# Fitting a nanobody to an SH3b domain

A protein surface that puts hydrophobic side chains beside charged ones sets a binder two tasks. Covering the oily parts releases water, which is usually favorable, but covering a charge is costly unless the binder replaces the hydrogen bonds that water supplied. The target here, an SH3b domain-containing protein from Desulfovibrionaceae, has this kind of mixed surface.

Target sequence: MKRQYKWIVGMVLGIAASGMFSAASAAPITGTVLAGFTGLPLRNCQGTYCGELAKLPFRQPLNILVNDREGWAYVDVAGTGQRGWVCLDNTTQ

Starting nanobody: QLQLVESGGGLVQAGGSMRLSCAASRNIEFLRMGWHRQAPGKQRELVAKIVLEFTKYADSVKGRFTISRDNTKNTVYLQMNSLKVEDTAVYYCAAAYGDDEDYYWGQGTQVTVSS

A model of the two together, with the target as the first chain:
Amino acid sequence: MKRQYKWIVGMVLGIAASGMFSAASAAPITGTVLAGFTGLPLRNCQGTYCGELAKLPFRQPLNILVNDREGWAYVDVAGTGQRGWVCLDNTTQ
Amino acid sequence: QLQLVESGGGLVQAGGSMRLSCAASRNIEFLRMGWHRQAPGKQRELVAKIVLEFTKYADSVKGRFTISRDNTKNTVYLQMNSLKVEDTAVYYCAAAYGDDEDYYWGQGTQVTVSS
Repeated sequence: MKRQYKWIVGMVLGIAASGMFSAASAAPITGTVLAGFTGLPLRNCQGTYCGELAKLPFRQPLNILVNDREGWAYVDVAGTGQRGWVCLDNTTQ
Repeated sequence: QLQLVESGGGLVQAGGSMRLSCAASRNIEFLRMGWHRQAPGKQRELVAKIVLEFTKYADSVKGRFTISRDNTKNTVYLQMNSLKVEDTAVYYCAAAYGDDEDYYWGQGTQVTVSS
């Protein structure tokens, strides 16, 4: 039986841009993958049971911010500003 | 290069509580961070890990330990409650950049739980 992790959703919509004093945590992109099929779910946590934030089109570029090393990556959806988790098995180079 | 400094360890009676801190020399927002421990004669084992707001715990500490972080202080915490003698170990803070396989490690802090 797979252990389910607690669902924790912190929705942070910080759009405040403040000159030099906002020189904070730029998200480091560590790699890029593509959505492997039309309708790839962008999810709110690392699991197929997690809520779906969006469906991604085939070959949507995804900038990896964090790889959990357990099959999931937290990505920035290129060109959109949207972020979430994707199953890496469903991505391609 | 990323540096990690643990603090807060020491001697505590069984049933007591203790909080460990790990101060990082860089922003921790997108780091994969965690606590591991090594008891004498045993291999280092994962205790808890956190990435963004998502946490995972070893079964032996679930319900007793809580990992958390404060990004404004670049600090990760381990709150340890209901401590048992078997929790005695050197506790290490670990961190890795986004996709990196290898961790940076602190030098460790001793936690000793007496009965």

All structures and outcomes below are computed predictions, and none has been checked by experiment. Residues are numbered sequentially along each chain, not by an antibody scheme. Each mutant is built from and compared with the current lead, the best design so far. Initially that is the starting nanobody, which has no reliable predicted position on the target.

## F30L, E53G, G98D and D99T

The calculation disfavors F30L, E53G, G98D and D99T together. They span the nanobody's three binding loops, removing a ring from CDR1 and a charge from CDR2 while moving an acid one place along CDR3. Neither design docks convincingly, so contacts cannot explain the loss.

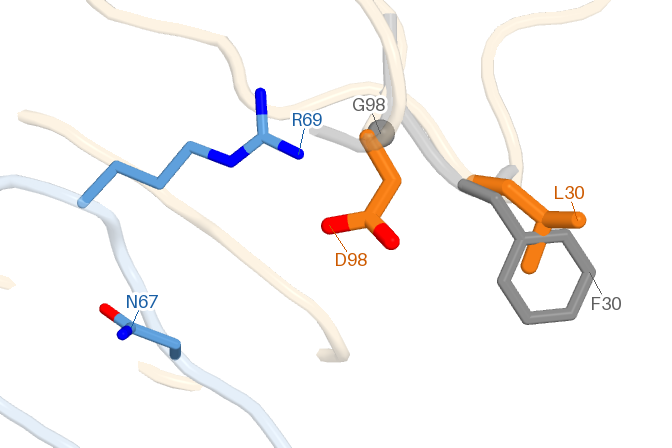
F30L and G98D near target Asn67 and Arg69, with the old binder overlaid on the new pose, old side chains gray, new ones orange and target residues blue. Throughout, dashed lines are the polar contacts of just the one model drawn; some don't hold up in repeat predictions, and the text doesn't count them.

## Y57Q

Y57Q is neither favored nor disfavored, and the current lead stays. Trading this CDR2 ring for a polar amide leaves the binding position unresolved.

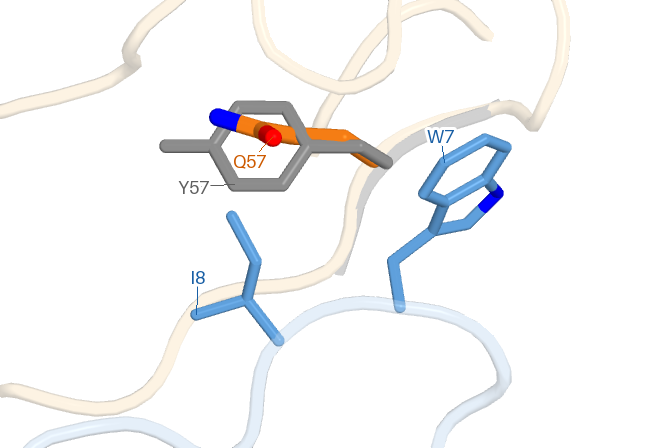
Y57Q overlaid on the new pose, with target Trp7 and Ile8.

## F30L, F54M and G98L

Combining F30L, F54M and G98L is disfavored. Two binder phenylalanines give way to more flexible hydrophobic residues, and a glycine gains an oily side chain, but no dependable interface emerges.

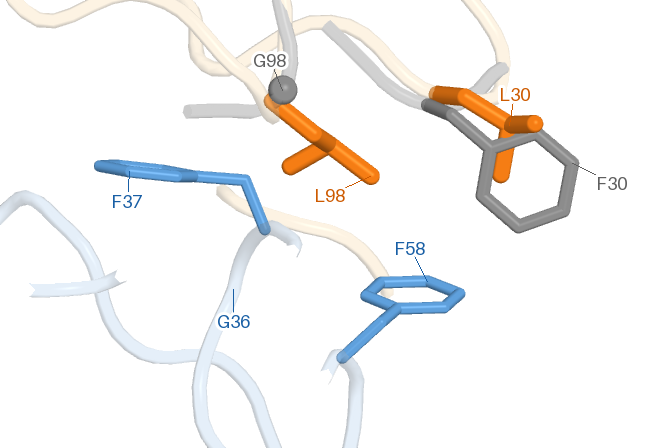
F30L and G98L overlaid on the new pose, with target Gly36, Phe37 and Phe58.

## L52K, E53V and G98Y

The mutant carrying L52K, E53V and G98Y is disfavored by the calculation. CDR2 becomes more positive and CDR3 gains a bulky ring, though what either would face remains uncertain.

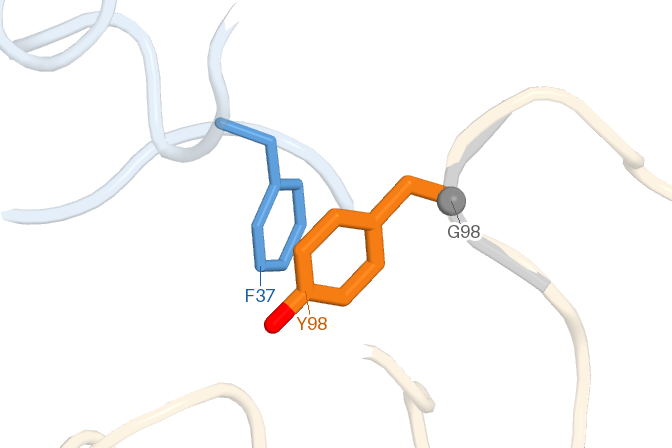
G98Y overlaid on the new pose, beside target Phe37.

## R32M

On its own, R32M is disfavored. Methionine keeps a long side chain in CDR1 while dropping the positive charge, which is not enough to settle the nanobody on a site.

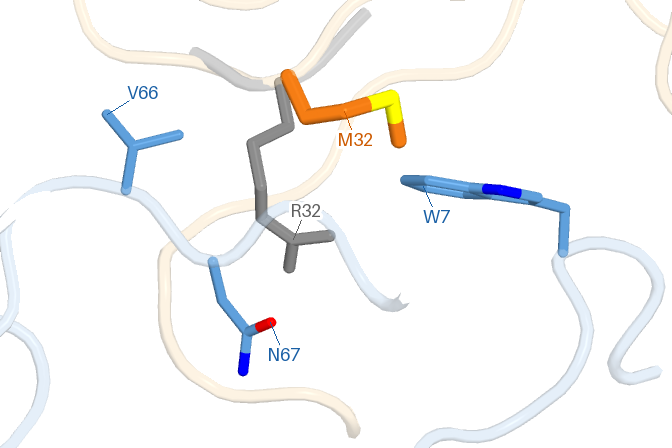
R32M overlaid on the new pose, with target Trp7, Val66 and Asn67.

## N27D, E29Q and L52W

N27D, E29Q and L52W are disfavored as a set. They relocate a negative charge within CDR1 and enlarge a hydrophobic residue in CDR2. The placement is too doubtful to suggest a cause.

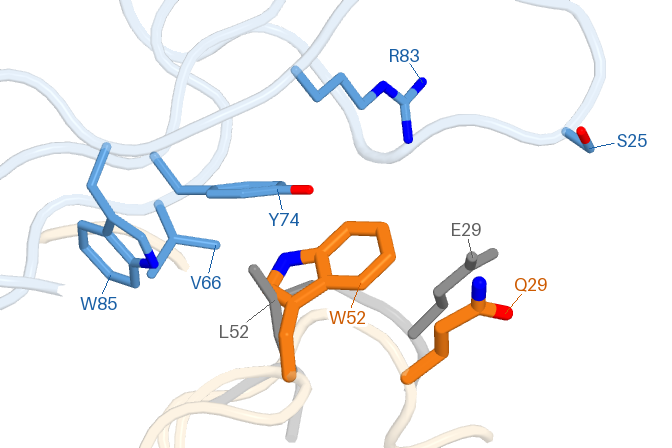
L52W and E29Q with target Ser25, Val66, Tyr74, Arg83 and Trp85.

## F54W

F54W makes little difference to the calculation and is not kept. This CDR2 position stays aromatic, and the larger ring brings no clear binding mode.

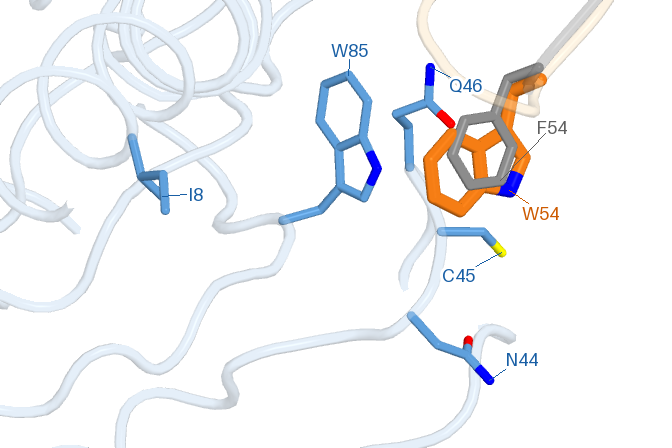
F54W with target Ile8, Asn44, Cys45, Gln46 and Trp85.

## N27A, E53L and D99H

With N27A, E53L and D99H, the design is disfavored. Losing an amide and two acids makes the loops less polar, yet there are still no trustworthy contacts to interpret.

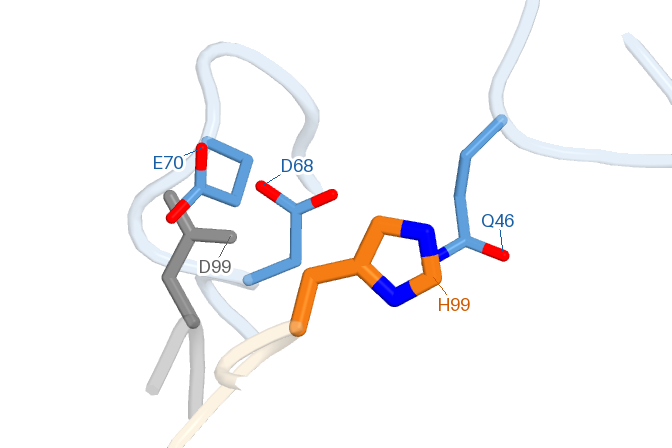
D99H overlaid on the new pose, with target Gln46, Asp68 and Glu70.

## N27Y

The calculation disfavors N27Y. A large aromatic replaces a small amide in CDR1, without finding a reliable partner on the target.

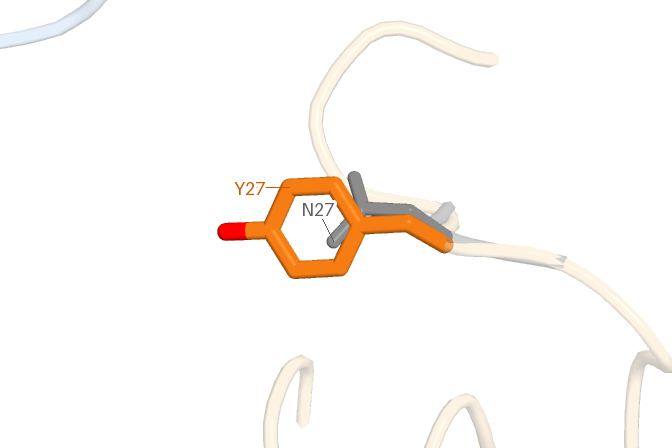
N27Y overlaid on the new pose, with no target residue near enough to draw.

## F30L, L52E, F54Y and G98E

Together, F30L, L52E, F54Y and G98E are disfavored. The added glutamates would be costly to bury without partners, but the docking is too uncertain to show whether that happens.

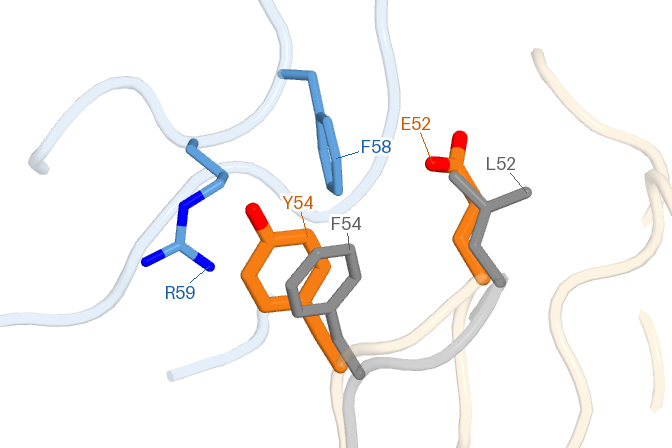
F54Y and L52E overlaid on the new pose, with target Phe58 and Arg59.

## R32L, K49R, Y57Q and D102G

R32L, K49R, Y57Q and D102G are favored by the calculation, and this mutant becomes the current lead. The nanobody now takes a defined position at a charged loop of the target. Binder Leu32 rests against target Arg69, the backbone of binder Gly102 hydrogen-bonds to that same arginine, and binder Arg49 forms a salt bridge with target Glu70. Binder Gln57 makes no consistent contact.

One plausible reading is that leucine offers the target's arginine a nonpolar surface where binder Arg32 would have repelled it. Removing that charge cannot be the whole explanation, since R32M alone is disfavored. The credit belongs to the combination.

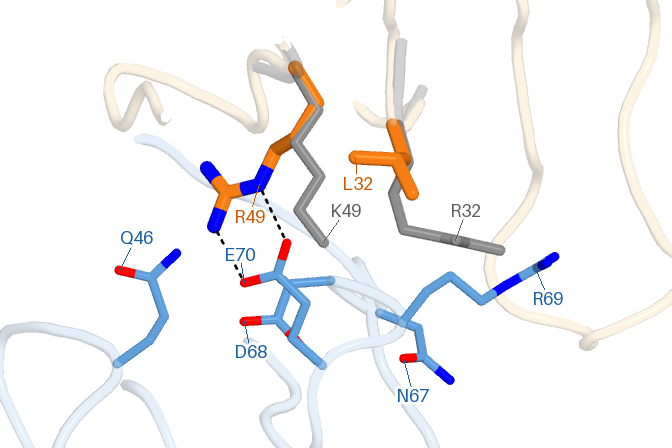
R32L and K49R overlaid on the new pose, with target Gln46, Asn67, Asp68, Arg69 and Glu70.

## Y97N

Y97N is strongly favored and joins the current lead. Binder Tyr97 hydrogen-bonds to target Arg69 through its backbone, and Asn97 keeps that bond while also settling against target Thr30. The nanobody shifts, bringing its Phe30 onto target Tyr74 and its Lys56 against target Glu70.

A single CDR3 mutation thus gains contacts in both other loops. The smaller side chain may let the whole binding face seat more closely than tyrosine allows.

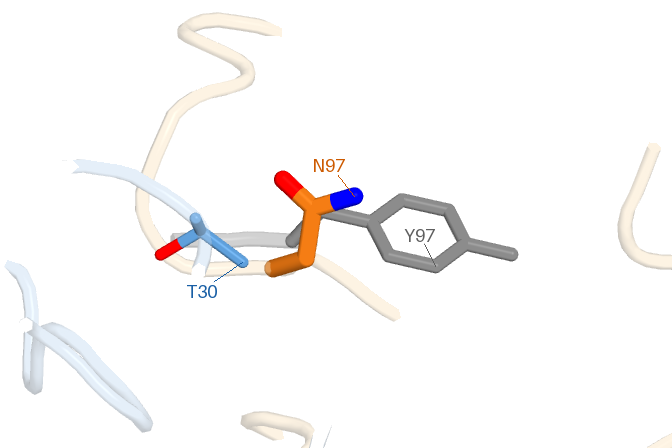
Y97N beside target Thr30.

## R49K, A96G and G102D

The calculation strongly disfavors R49K, A96G and G102D together. Binder Lys49 retains the salt bridge to target Glu70 and also lies against it. Binder position 96 still only grazes target Arg69, and Asp102 preserves the backbone hydrogen bond to it. In a shifted pose, binder Asp99 and Tyr103 even gain contact with target Tyr5 and Arg69, respectively.

These contacts do not account for the drop. Adding one glycine and removing another could change the shapes CDR3 prefers, but that is conjecture.

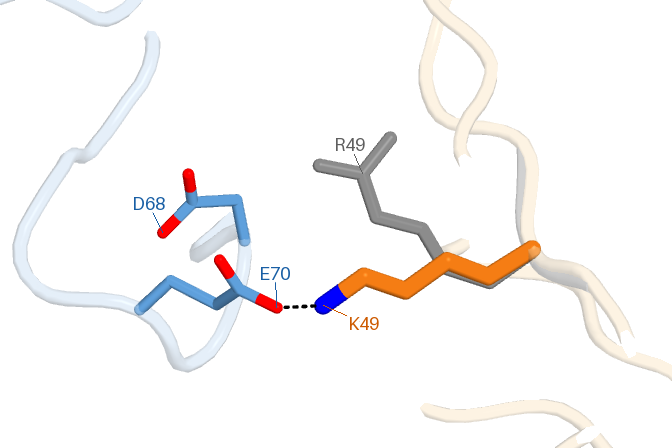
R49K overlaid on the new pose, with target Asp68 and Glu70.

## F30I, G98S and Y103W

F30I, G98S and Y103W are heavily disfavored. In the current lead, binder Phe30 nestles among target Ala27, Leu65 and Tyr74, whereas Ile30 merely brushes target Leu65 and Val66. Binder positions 98 and 103 make only glancing contact before and after. The nanobody moves, and its Leu46 and Lys56 meet target Trp7.

A short, branched isoleucine probably cannot cover this hydrophobic patch as a flat ring does, although the other mutations may share the blame.

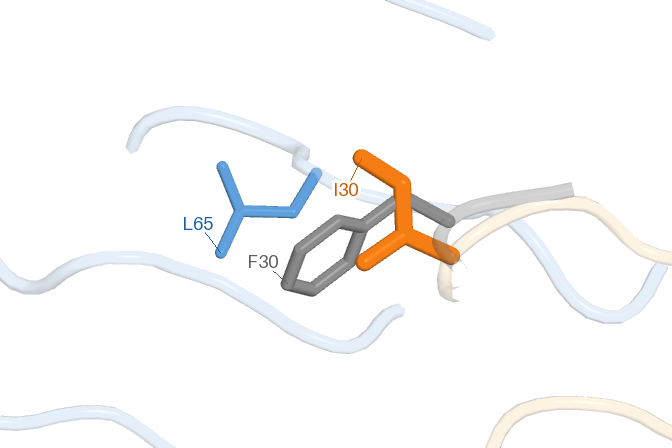
F30I overlaid on the new pose, beside target Leu65.

## G98Q, D99H and E101W

The calculation favors G98Q, D99H and E101W, and all three pass into the current lead. Binder Gln98 lies against target Thr30, which glycine only skims. Binder Trp101 keeps the backbone hydrogen bond to target Arg69 and adds packing against it, as binder Ala96 and Tyr103 also close in on that arginine. Binder position 99 gives up its faint contact with target Thr30.

Tryptophan's broad, electron-rich ring is generally a good neighbor for arginine, and the glutamate it replaces makes no salt bridge there. Better enclosure of the arginine may explain the gain, though no mutation is tested alone.

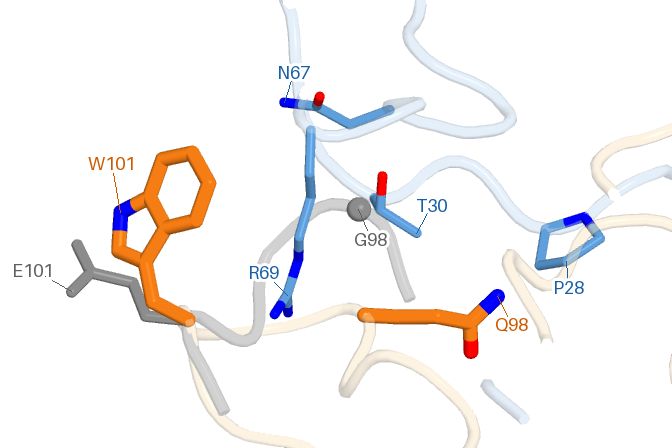
G98Q and E101W overlaid on the new pose, with target Pro28, Thr30, Asn67 and Arg69.

## R49K, Q98G and W101D

The combination of R49K, Q98G and W101D is disfavored. As the pose shifts, binder Lys49 holds the salt bridge to target Glu70 and meets target Trp7, but binder Gly98 scarcely reaches target Thr30. Binder Asp101 keeps only its backbone bond to target Arg69, and binder Tyr103 loses its packing there too.

This undoes much of the packing just gained, and suggests that an opposite charge is not automatically an arginine's best partner.

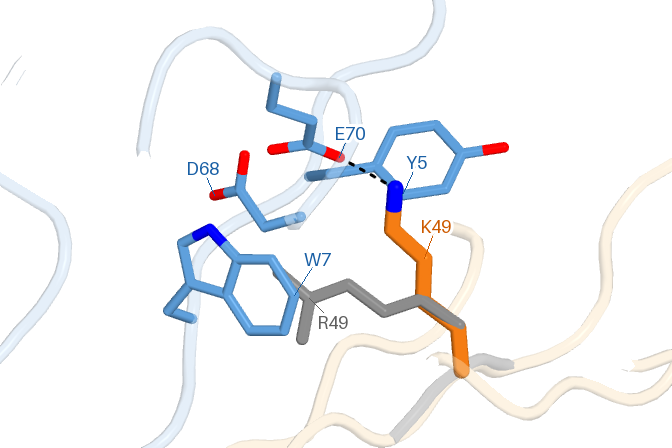
R49K overlaid on the new pose, with target Tyr5, Trp7, Asp68 and Glu70.

## F54L

F54L is disfavored by a wide margin. Binder Leu54 touches the same target residues as phenylalanine, namely Cys45, Gln46 and Trp85, while binder Lys56 no longer rests against target Glu70.

So small a change in contacts hardly explains so large a loss. A flat ring may fit beside the target's tryptophan better than a branched chain does. That would agree with the neutral result for F54W, although that mutant lacks a defined interface.

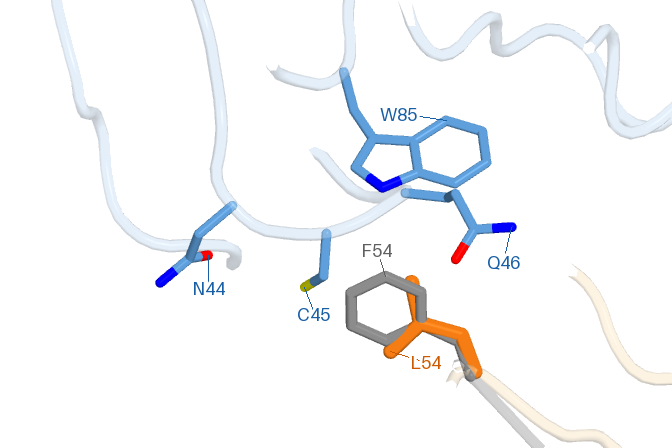
F54L with target Asn44, Cys45, Gln46 and Trp85.

## F30Y, R49W and F54Y

Taken together, F30Y, R49W and F54Y are strongly disfavored. Binder Tyr30 stays on target Leu65 and Tyr74, trades target Ala27 for Val66 and hydrogen-bonds to target Arg83. Binder Tyr54 keeps its neighbors and adds a hydrogen bond to the backbone of target Asn44. However, binder Trp49 can only lean on target Glu70, without a salt bridge, and in the shifted pose binder Gln98 loses its packing against target Thr30.

The new hydrogen bonds may do little more than repay the cost of taking hydroxyls out of water, leaving the lost charge pair uncompensated.

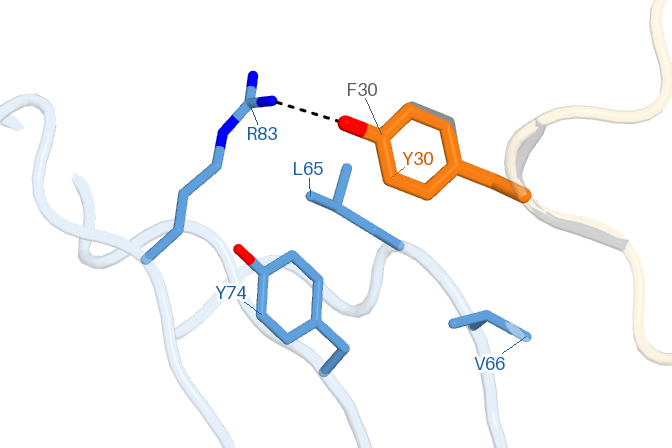
F30Y overlaid on the new pose, with target Leu65, Val66, Tyr74 and Arg83.

## L32Y, V51P, A96D and W101Y

The calculation sharply disfavors L32Y, V51P, A96D and W101Y, and the nanobody can no longer be placed reliably. In the current lead, binder Leu32, Ala96 and Trp101 all touch target Arg69, with the leucine also reaching target Asp68. Binder Val51 covers target Val66 and Trp85.

Larger residues at binder positions 32 and 96 could crowd the arginine, and proline could distort CDR2, but these possibilities cannot be separated.

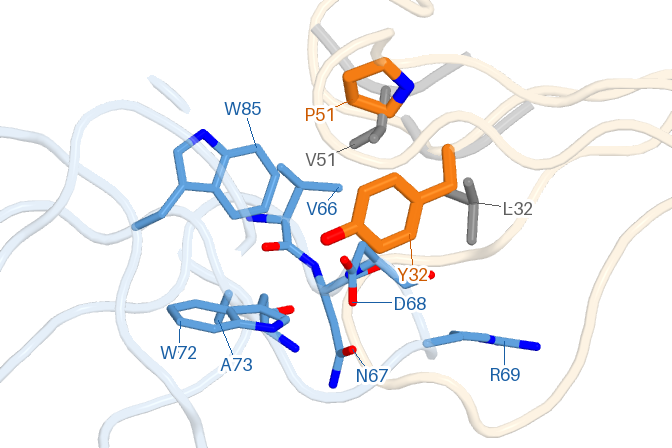
L32Y and V51P laid onto the earlier design's pose, with target Val66, Asn67, Asp68, Arg69, Trp72, Ala73 and Trp85.

## The resulting design

The best design carries R32L, K49R, Y57Q, Y97N, G98Q, D99H, E101W and D102G. The calculation strongly favors it over the start and predicts its interface with confidence.

Final sequence: QLQLVESGGGLVQAGGSMRLSCAASRNIEFLLMGWHRQAPGKQRELVARIVLEFTKQADSVKGRFTISRDNTKNTVYLQMNSLKVEDTAVYYCAAANQHDWGYYWGQGTQVTVSS

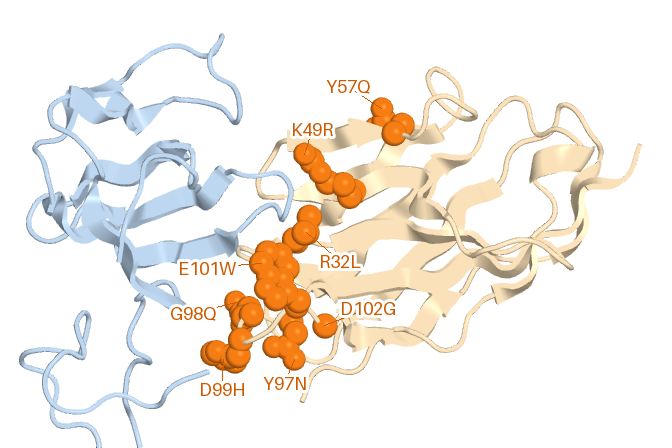
The whole final complex, with the target pale blue, the binder pale orange and side chains that differ from the start as orange spheres.

## What this target wants from a binder

The predictions favor a binder that wraps around target Arg69. The binder's backbone at Asn97, Asp100, Trp101 and Gly102 supplies hydrogen bonds, while its Leu32, Ala96, Trp101 and Tyr103 provide aliphatic and aromatic walls. Target Glu70 is met by positive charge, from binder Arg49 and Lys56. Within CDR3, compact asparagine is much preferred to tyrosine at position 97, and Gln98 is long enough to reach target Thr30.

On the neighboring strands, the predictions favor hydrophobic cover. Binder Phe30 lies over target Leu65 and Tyr74, and binder Val51, Leu52 and Phe54 gather around target Trp85.

The clearest change to avoid is replacing the ring at binder position 54 with leucine. Combined mutations argue more tentatively against aliphatic residues at binder position 30, hydroxyls on both phenylalanines, replacing Arg49, or putting aspartate at 96, 101 or 102. Around the target's arginine, the calculation appears to favor close packing and backbone hydrogen bonds over added negative charge.